Client: The target is the HPr-rel-A system PqqD family protein from Dechloromonas: MPEAIIFLQSTDLIFRVFEDEDLAVVYDPRNGNTHLFSIVAHELYQLLASAPATLQELKFSLFQRFSDDDQDMITAAVDAAFVQLQCADLIDIVAN

The starting nanobody, numbered sequentially along its chain: EVQLVESGGGLVQAGGSLRLSCVASGIIDPNNYLAWYRQPPGNERDWVATILGDYLFYADSVKGRFTVSRDNAKNTLYLQMNSLEPEDTATYYCWDRDNDIWGQGTLVTVSS

This is the structural model for those sequences.
């Protein structure tokens, strides 16, 4: 199976993070849209802003950052956050 | 075992151009994920550009100024760098992600 590489379409998004609510309000200057992202989606965005990655690589980075948390919970949070990025038209996915 | 060797680095004035080459010692699958990274002095390696099959991707900081390409017959990856800025000063590395092989790097210094 090809391993898909994820590329970020824009690094210009503006975030306001509310960690106590596990949320970030996001303004996308490309289209004027506003989104409500999880903190994990904000983390994925930042990782992708520095370099392209596979979903597996992104999960690994977050496992290391949140090493005290249940890995099943981190996996579910990353999968949901990935969908948020896709729905906001922020990523390209290319088969390798 | 395949090895990657970068060349073409040097000292250049701001606004100038350089072309970097990355030559593989053996055959590289033409569909491999090939990339350029750079490491500014005292900093982490930063992604610059990727060629993956027919797809080309660039970091925002280099879009419109840098072009990645490859010559499969020569097993060579290129990075054409135009309109160079002092912020482009770094050691440039090529990477074959599929084989997890890095070159040893070539230094680019851009003077003001």
């Amino acid at each position: 199976m090809p391993e898909a590489i994820i590329f970020l379409q824009s690094t210009d998004l503006i975030f306001r993070v509310f960690e106590d609510e596990d949320l970030a309000v996001v303004y996308d200057p490309r289209n004027g849209n506003t989104h409500l992202f999880s903190i994990v989606a904000h983390e994925l965005y930042q990782l992708l802003a520095s370099a392209p990655a596979t979903l597996q690589e992104l999960k690994f980075s977050l496992f290391q950052r949140f090493s005290d948390d249940d890995q099943d919970m981190i996996t579910a949070a990353v999968d949901a956050a990935f969908v948020q990025l896709q729905c906001a038209d922020l990523i390209d996915i290319v088969a390798n | 075992e395949v090895q990657l060797v970068e060349s073409g680095g040097g000292l250049v004035q701001a606004g100038g151009s350089l072309r970097l080459s990355c030559v593989a010692s053996g055959i590289i699958d033409p569909n491999n994920y090939l990339a350029w990274y750079r490491q500014p002095p005292g900093n982490e390696r930063d992604w610059v550009a990727t060629i993956l099959g027919d797809y080309l991707f660039y970091a925002d900081s280099v879009k419109g100024r840098f072009t990645v390409s490859r010559d499969n017959a020569k097993n060579t990856l290129y990075l054409q760098m135009n309109s160079l800025e002092p912020e482009d000063t770094a050691t440039y590395y090529c990477w074959d992600r599929d084989n997890d092989i890095w070159g040893q790097g070539t230094l680019v210094t851009v003077s003001s």

Consultant: None of these binders has been made or tested, so all structures and binding effects are predictions.

Client: I claim that the candidate with Y55->W and F57->G binds better than the starting design. Agree or disagree?

Consultant: Disagree; it's predicted to be about equal, so the start remains the parent. In the binder's CDR2, W55 trades the tyrosine's contact with target V94 for target F7 and D92, while G57 gives up F7 and V94. The larger ring may offset the lost one.

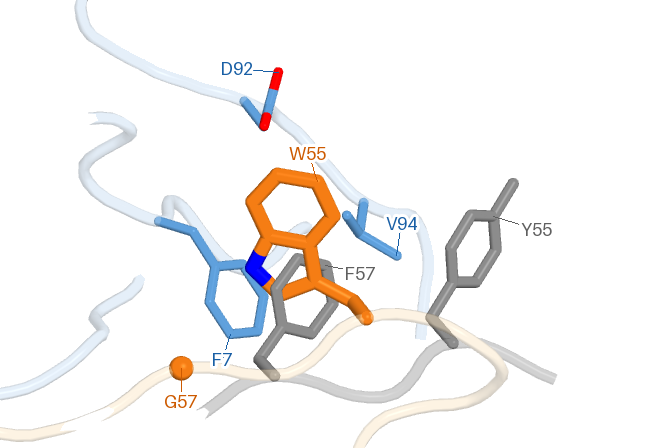
Y55->W and F57->G beside target F7, D92 and V94, with old side chains gray, new ones orange and target residues blue. Each close-up shows one of several predicted models, with close polar atoms joined by dashes; only those that persist from model to model count as bonds in the text.

Client: Assume L52->I and D98->N are introduced. Is binding predicted to drop?

Consultant: No, it's predicted to rise, and this becomes the parent. In CDR2, L52 touches target I5, V94 and N96, whereas I52 rests against F7 and V94. In CDR3, N98 keeps the hydrogen bond to target N96, which also gains a backbone hydrogen bond with binder N31. Better hydrophobic fit or shedding a charge near an acidic target could each help.

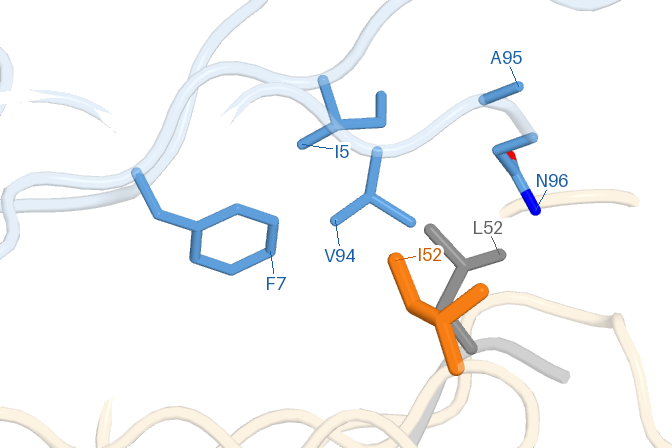
L52->I with target I5, F7, V94, A95 and N96.

Client: I'm worried Y55->P and R97->Y might wreck binding. Should I be?

Consultant: Yes, predicted binding is far worse, with no reliable placement on the target. Tyrosine cannot reproduce the salt bridges from CDR3's R97 to target E3 and E57, and proline may distort CDR2 where Y55 meets target V94.

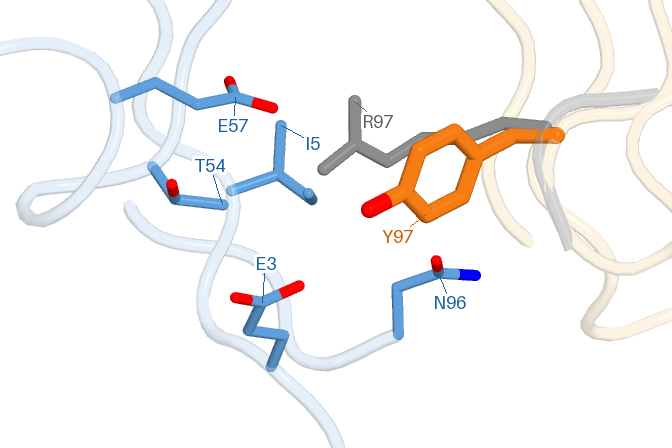
R97->Y laid onto the parent's pose, near target E3, I5, E57 and N96.

Client: Will the target be bound less tightly after Y33->S and Y55->G?

Consultant: No, about as tightly in the model; the parent stays. In CDR1, Y33 lies against target I5, whereas S33 only grazes I5 and N96. G55 loses target V94. Binder R97 may compensate: it drops its bridge to target E3, but reaches I5 and hydrogen-bonds to the backbone of P52.

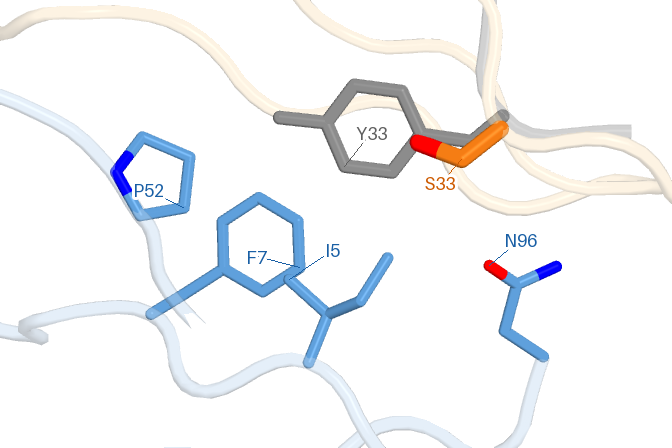
Y33->S with target I5, F7, P52 and N96.

Client: Tell me what Y33->L and Y55->T do to affinity.

Consultant: They lower predicted affinity sharply, leaving no convincing complex. The replaced rings touch target I5 and V94, but serine and glycine are tolerated there, so ring loss alone doesn't explain it. Branched side chains may fit poorly.

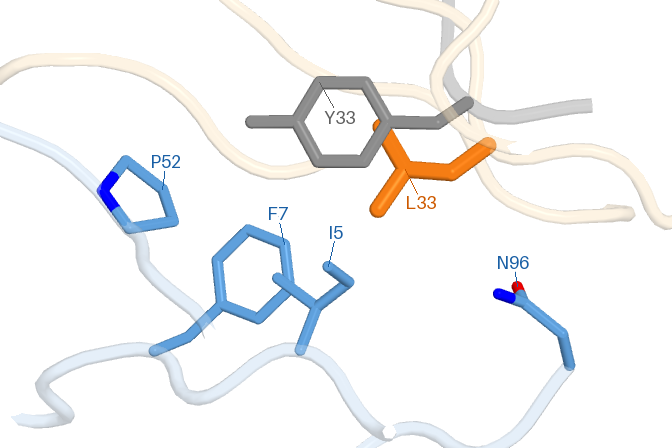
Y33->L with target I5, F7, P52 and N96.

Client: Assess whether Y33->T and T50->K damage binding.

Consultant: They do; predicted binding suffers badly, and the pose becomes uncertain. In the parent, Y33 meets target I5 and CDR2's T50 meets target F7. A long, charged lysine may not suit that spot beside an aromatic ring, though either swap could be responsible.

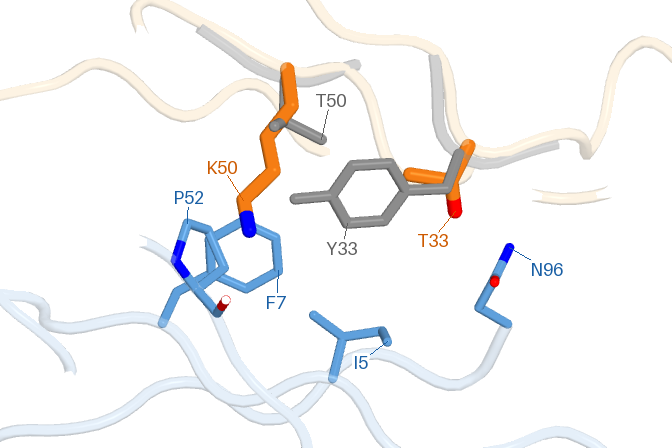
T50->K and Y33->T laid onto the parent's pose, near target I5, F7, P52 and N96.

Client: My claim is that N32->R with T50->N beats the parent. Do you agree?

Consultant: I disagree; it's predicted to bind far worse, with no dependable pose. CDR1's N32 only brushes target N96, and arginine adds bulk there. Asparagine at 50 lacks threonine's methyl group, which may matter against target F7.

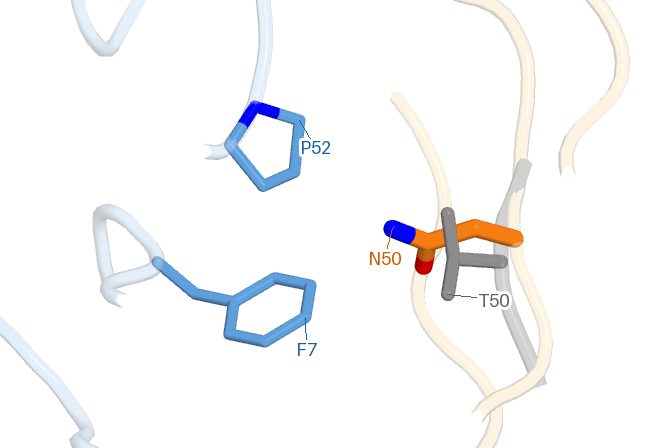
T50->N with target F7 and P52.

Client: Suppose we introduce N32->L and Y55->M. Does predicted binding drop?

Consultant: Yes, steeply, and the binder finds no clear placement. The parent's faint contact from N32 to target N96 and its contact from Y55 to target V94 don't explain so large a fall.

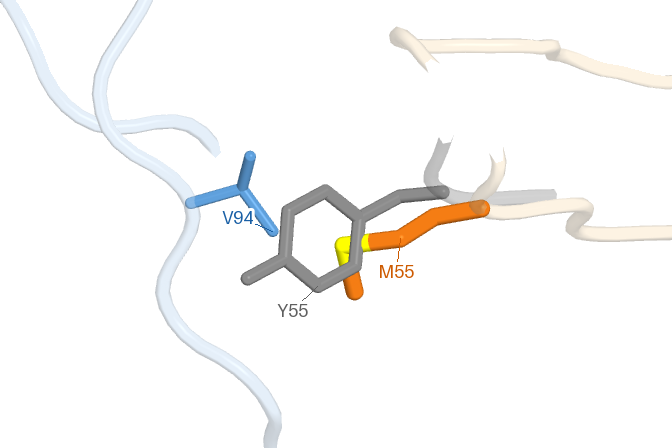
Y55->M beside target V94.

Client: Should I worry that Y55->K and F57->D might ruin binding?

Consultant: No, they're predicted to enhance it, and this candidate becomes the parent. Y55 touches target V94; K55 lays its hydrocarbon stem along both F7 and V94 and forms a salt bridge with D92. D57 retains only target F7 from the phenylalanine's contacts with F7, D92 and V94. Lysine plausibly suits this hydrophobic patch with an acidic edge, though neither swap appears alone.

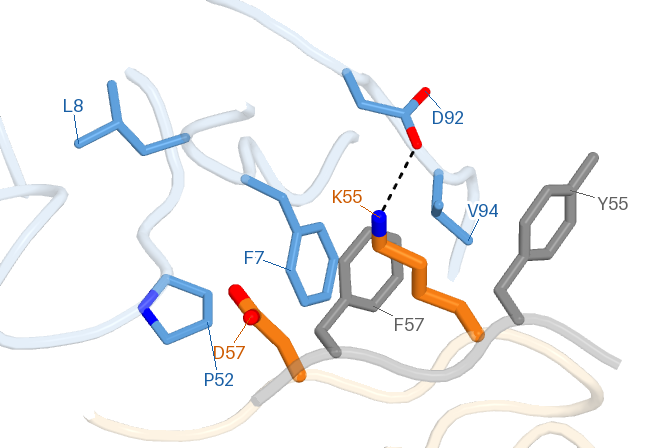
F57->D and Y55->K with target F7, L8, P52, D92 and V94.

Client: Is the target held less tightly after N32->H and D57->L?

Consultant: No, about equally tightly by prediction, so the parent stands. H32 skims target N96 as asparagine does, and L57 adds target P52 to the F7 contact. However, binder T50 and I52 lose F7, K55 loses its salt bridge, and binder D60 nears the like-charged target D12. Gains and losses may cancel.

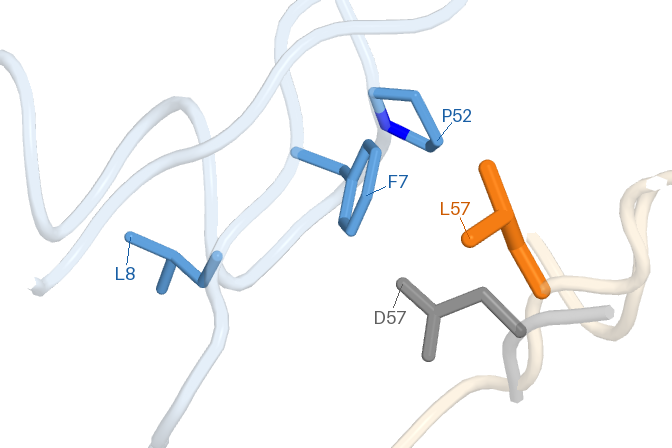
D57->L with target F7, L8 and P52.

Client: What do I52->T and D57->M do to affinity?

Consultant: They greatly lower it in the prediction, and no trustworthy pose emerges. In this parent, I52 touches target I5, F7 and V94, a hydrophobic cluster that smaller, polar threonine probably covers poorly. Methionine replacing D57 beside target F7 may contribute too.

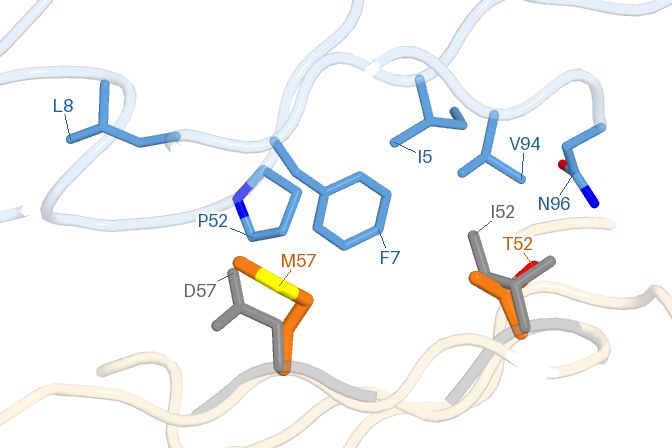
I52->T and D57->M laid onto the parent's pose, near target I5, F7, P52 and V94.

Client: Assess whether D29->I and G53->Q harm binding.

Consultant: They don't; predicted binding improves, and both carry into the new parent. CDR2's G53 has no lasting target contact, but Q53 hydrogen-bonds to the backbone of target A95. That may outweigh binder N31 losing its bond to target N96 and I52 losing target I5. CDR1's position 29 makes no stable contact before or after, so any effect is presumably indirect.

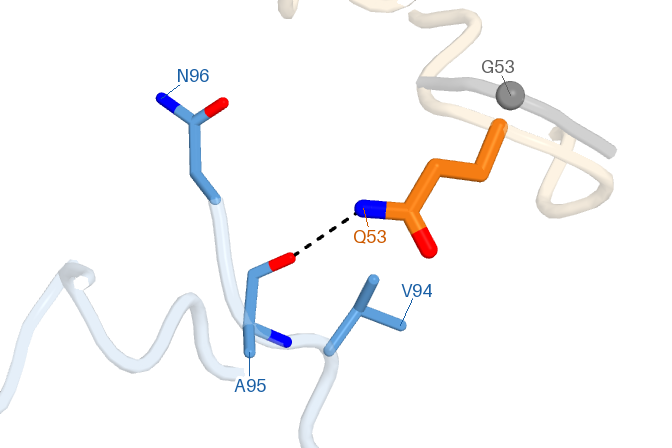
G53->Q with target V94, A95 and N96.

Client: I claim Y33->R and K55->R make a better binder than the parent. Agree?

Consultant: No, it's predicted to be far worse, without a credible pose. A charged arginine replaces the ring against target I5, while another replaces the lysine spanning target F7, V94 and D92. These contacts can't apportion the loss.

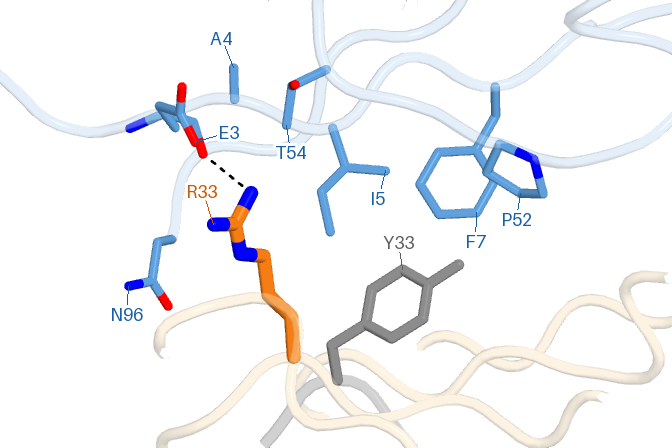
Y33->R with target E3, I5, F7, P52 and N96.

Client: Assume I52->V and K55->R go in. Is binding expected to fall?

Consultant: Yes, it's predicted to fall. V52 still touches target F7, V94 and N96, and R55 keeps F7, V94 and the D92 salt bridge, so the contacts don't explain it. Valine may fill the space less well, or arginine's broader tip may fit awkwardly. With that swap shared, the previous candidate's larger fall suggests R33 is costly.

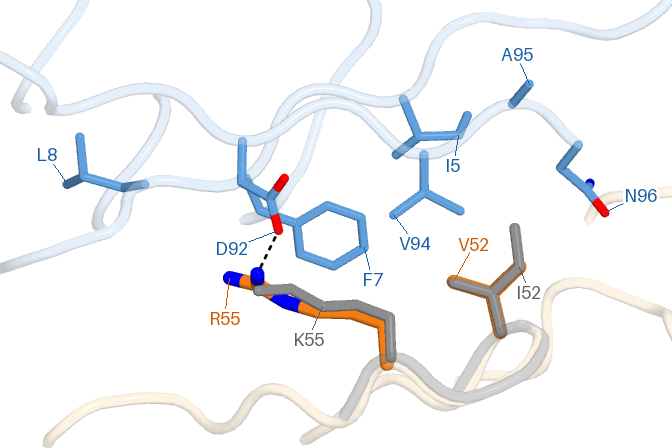
K55->R and I52->V with target F7, D92, V94 and N96.

Client: I'm worried about I52->F and D57->Y. Could they wreck binding?

Consultant: Yes, binding is predicted to worsen greatly. F52 adds target I5 to isoleucine's contacts, Y57 keeps F7 and hydrogen-bonds to D92, and binder Y33 reaches F7. Yet binder K55 loses target F7 and V94, and framework W47 loses target S50. The two rings may crowd out better contacts.

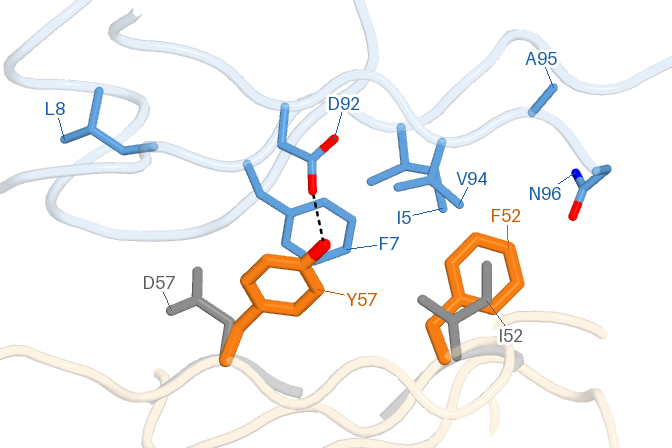
I52->F and D57->Y with target I5, F7, D92, V94 and N96.

Client: Will Q53->N and K55->Y loosen the hold on the target?

Consultant: Yes, the modelled hold is far looser, with no well-defined pose. Asparagine may be too short to reach target A95's backbone, and tyrosine cannot form lysine's salt bridge with target D92.

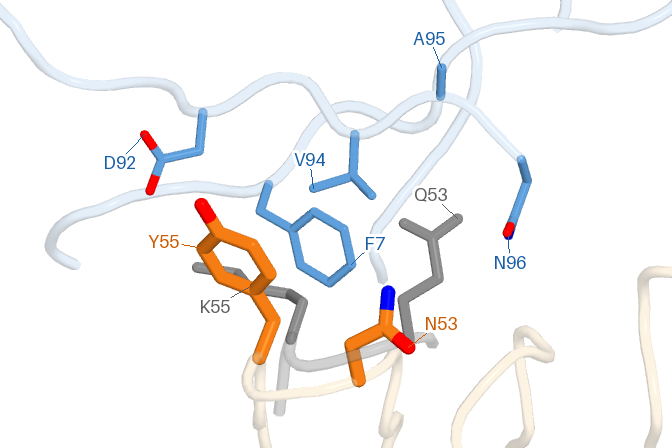
K55->Y and Q53->N with target F7, D92, V94, A95 and N96.

Client: Which design comes out best overall?

Consultant: The one carrying D29->I, L52->I, G53->Q, Y55->K, F57->D and D98->N. It's predicted to bind far better than the start, with a confidently modelled interface: EVQLVESGGGLVQAGGSLRLSCVASGIIIPNNYLAWYRQPPGNERDWVATIIQDKLDYADSVKGRFTVSRDNAKNTLYLQMNSLEPEDTATYYCWDRNNDIWGQGTLVTVSS

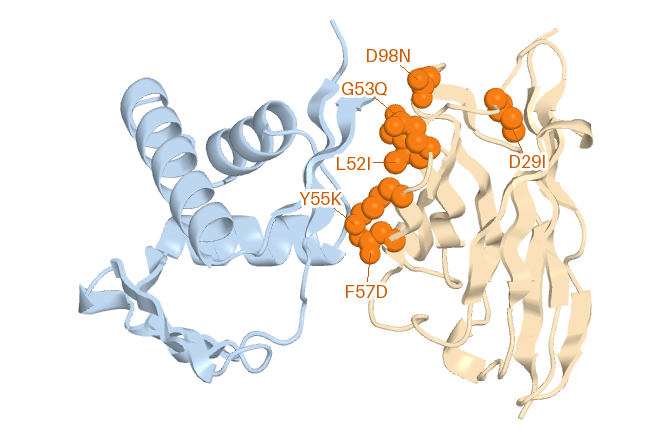
The final complex, target pale blue and binder pale orange, with side chains that differ from the start as orange spheres.

Client: What does this target want from a binder?

Consultant: The predictions favor moderate-sized side chains over its hydrophobic strand residues I5, F7 and V94. Binder T50 and I52 meet F7, I52 also covers V94, and Y33 covers I5, though serine there can be tolerated. Framework W47 rests against target S50, A51 and P52.

Around that patch, they favor matched charges and hydrogen bonds: binder K55 to target D92, R97 to E3 and E57, Q53 to A95's backbone, N98 to N96, and D60 to T11. Position 57 needs no ring; aspartate serves beside lysine at 55.

They disfavor candidates that replace T50 or R97, make I52 smaller, polar or aromatic, shorten Q53, exchange K55, or put leucine, threonine or arginine at 33. Every swap comes paired with another, so these single-position preferences remain inferences.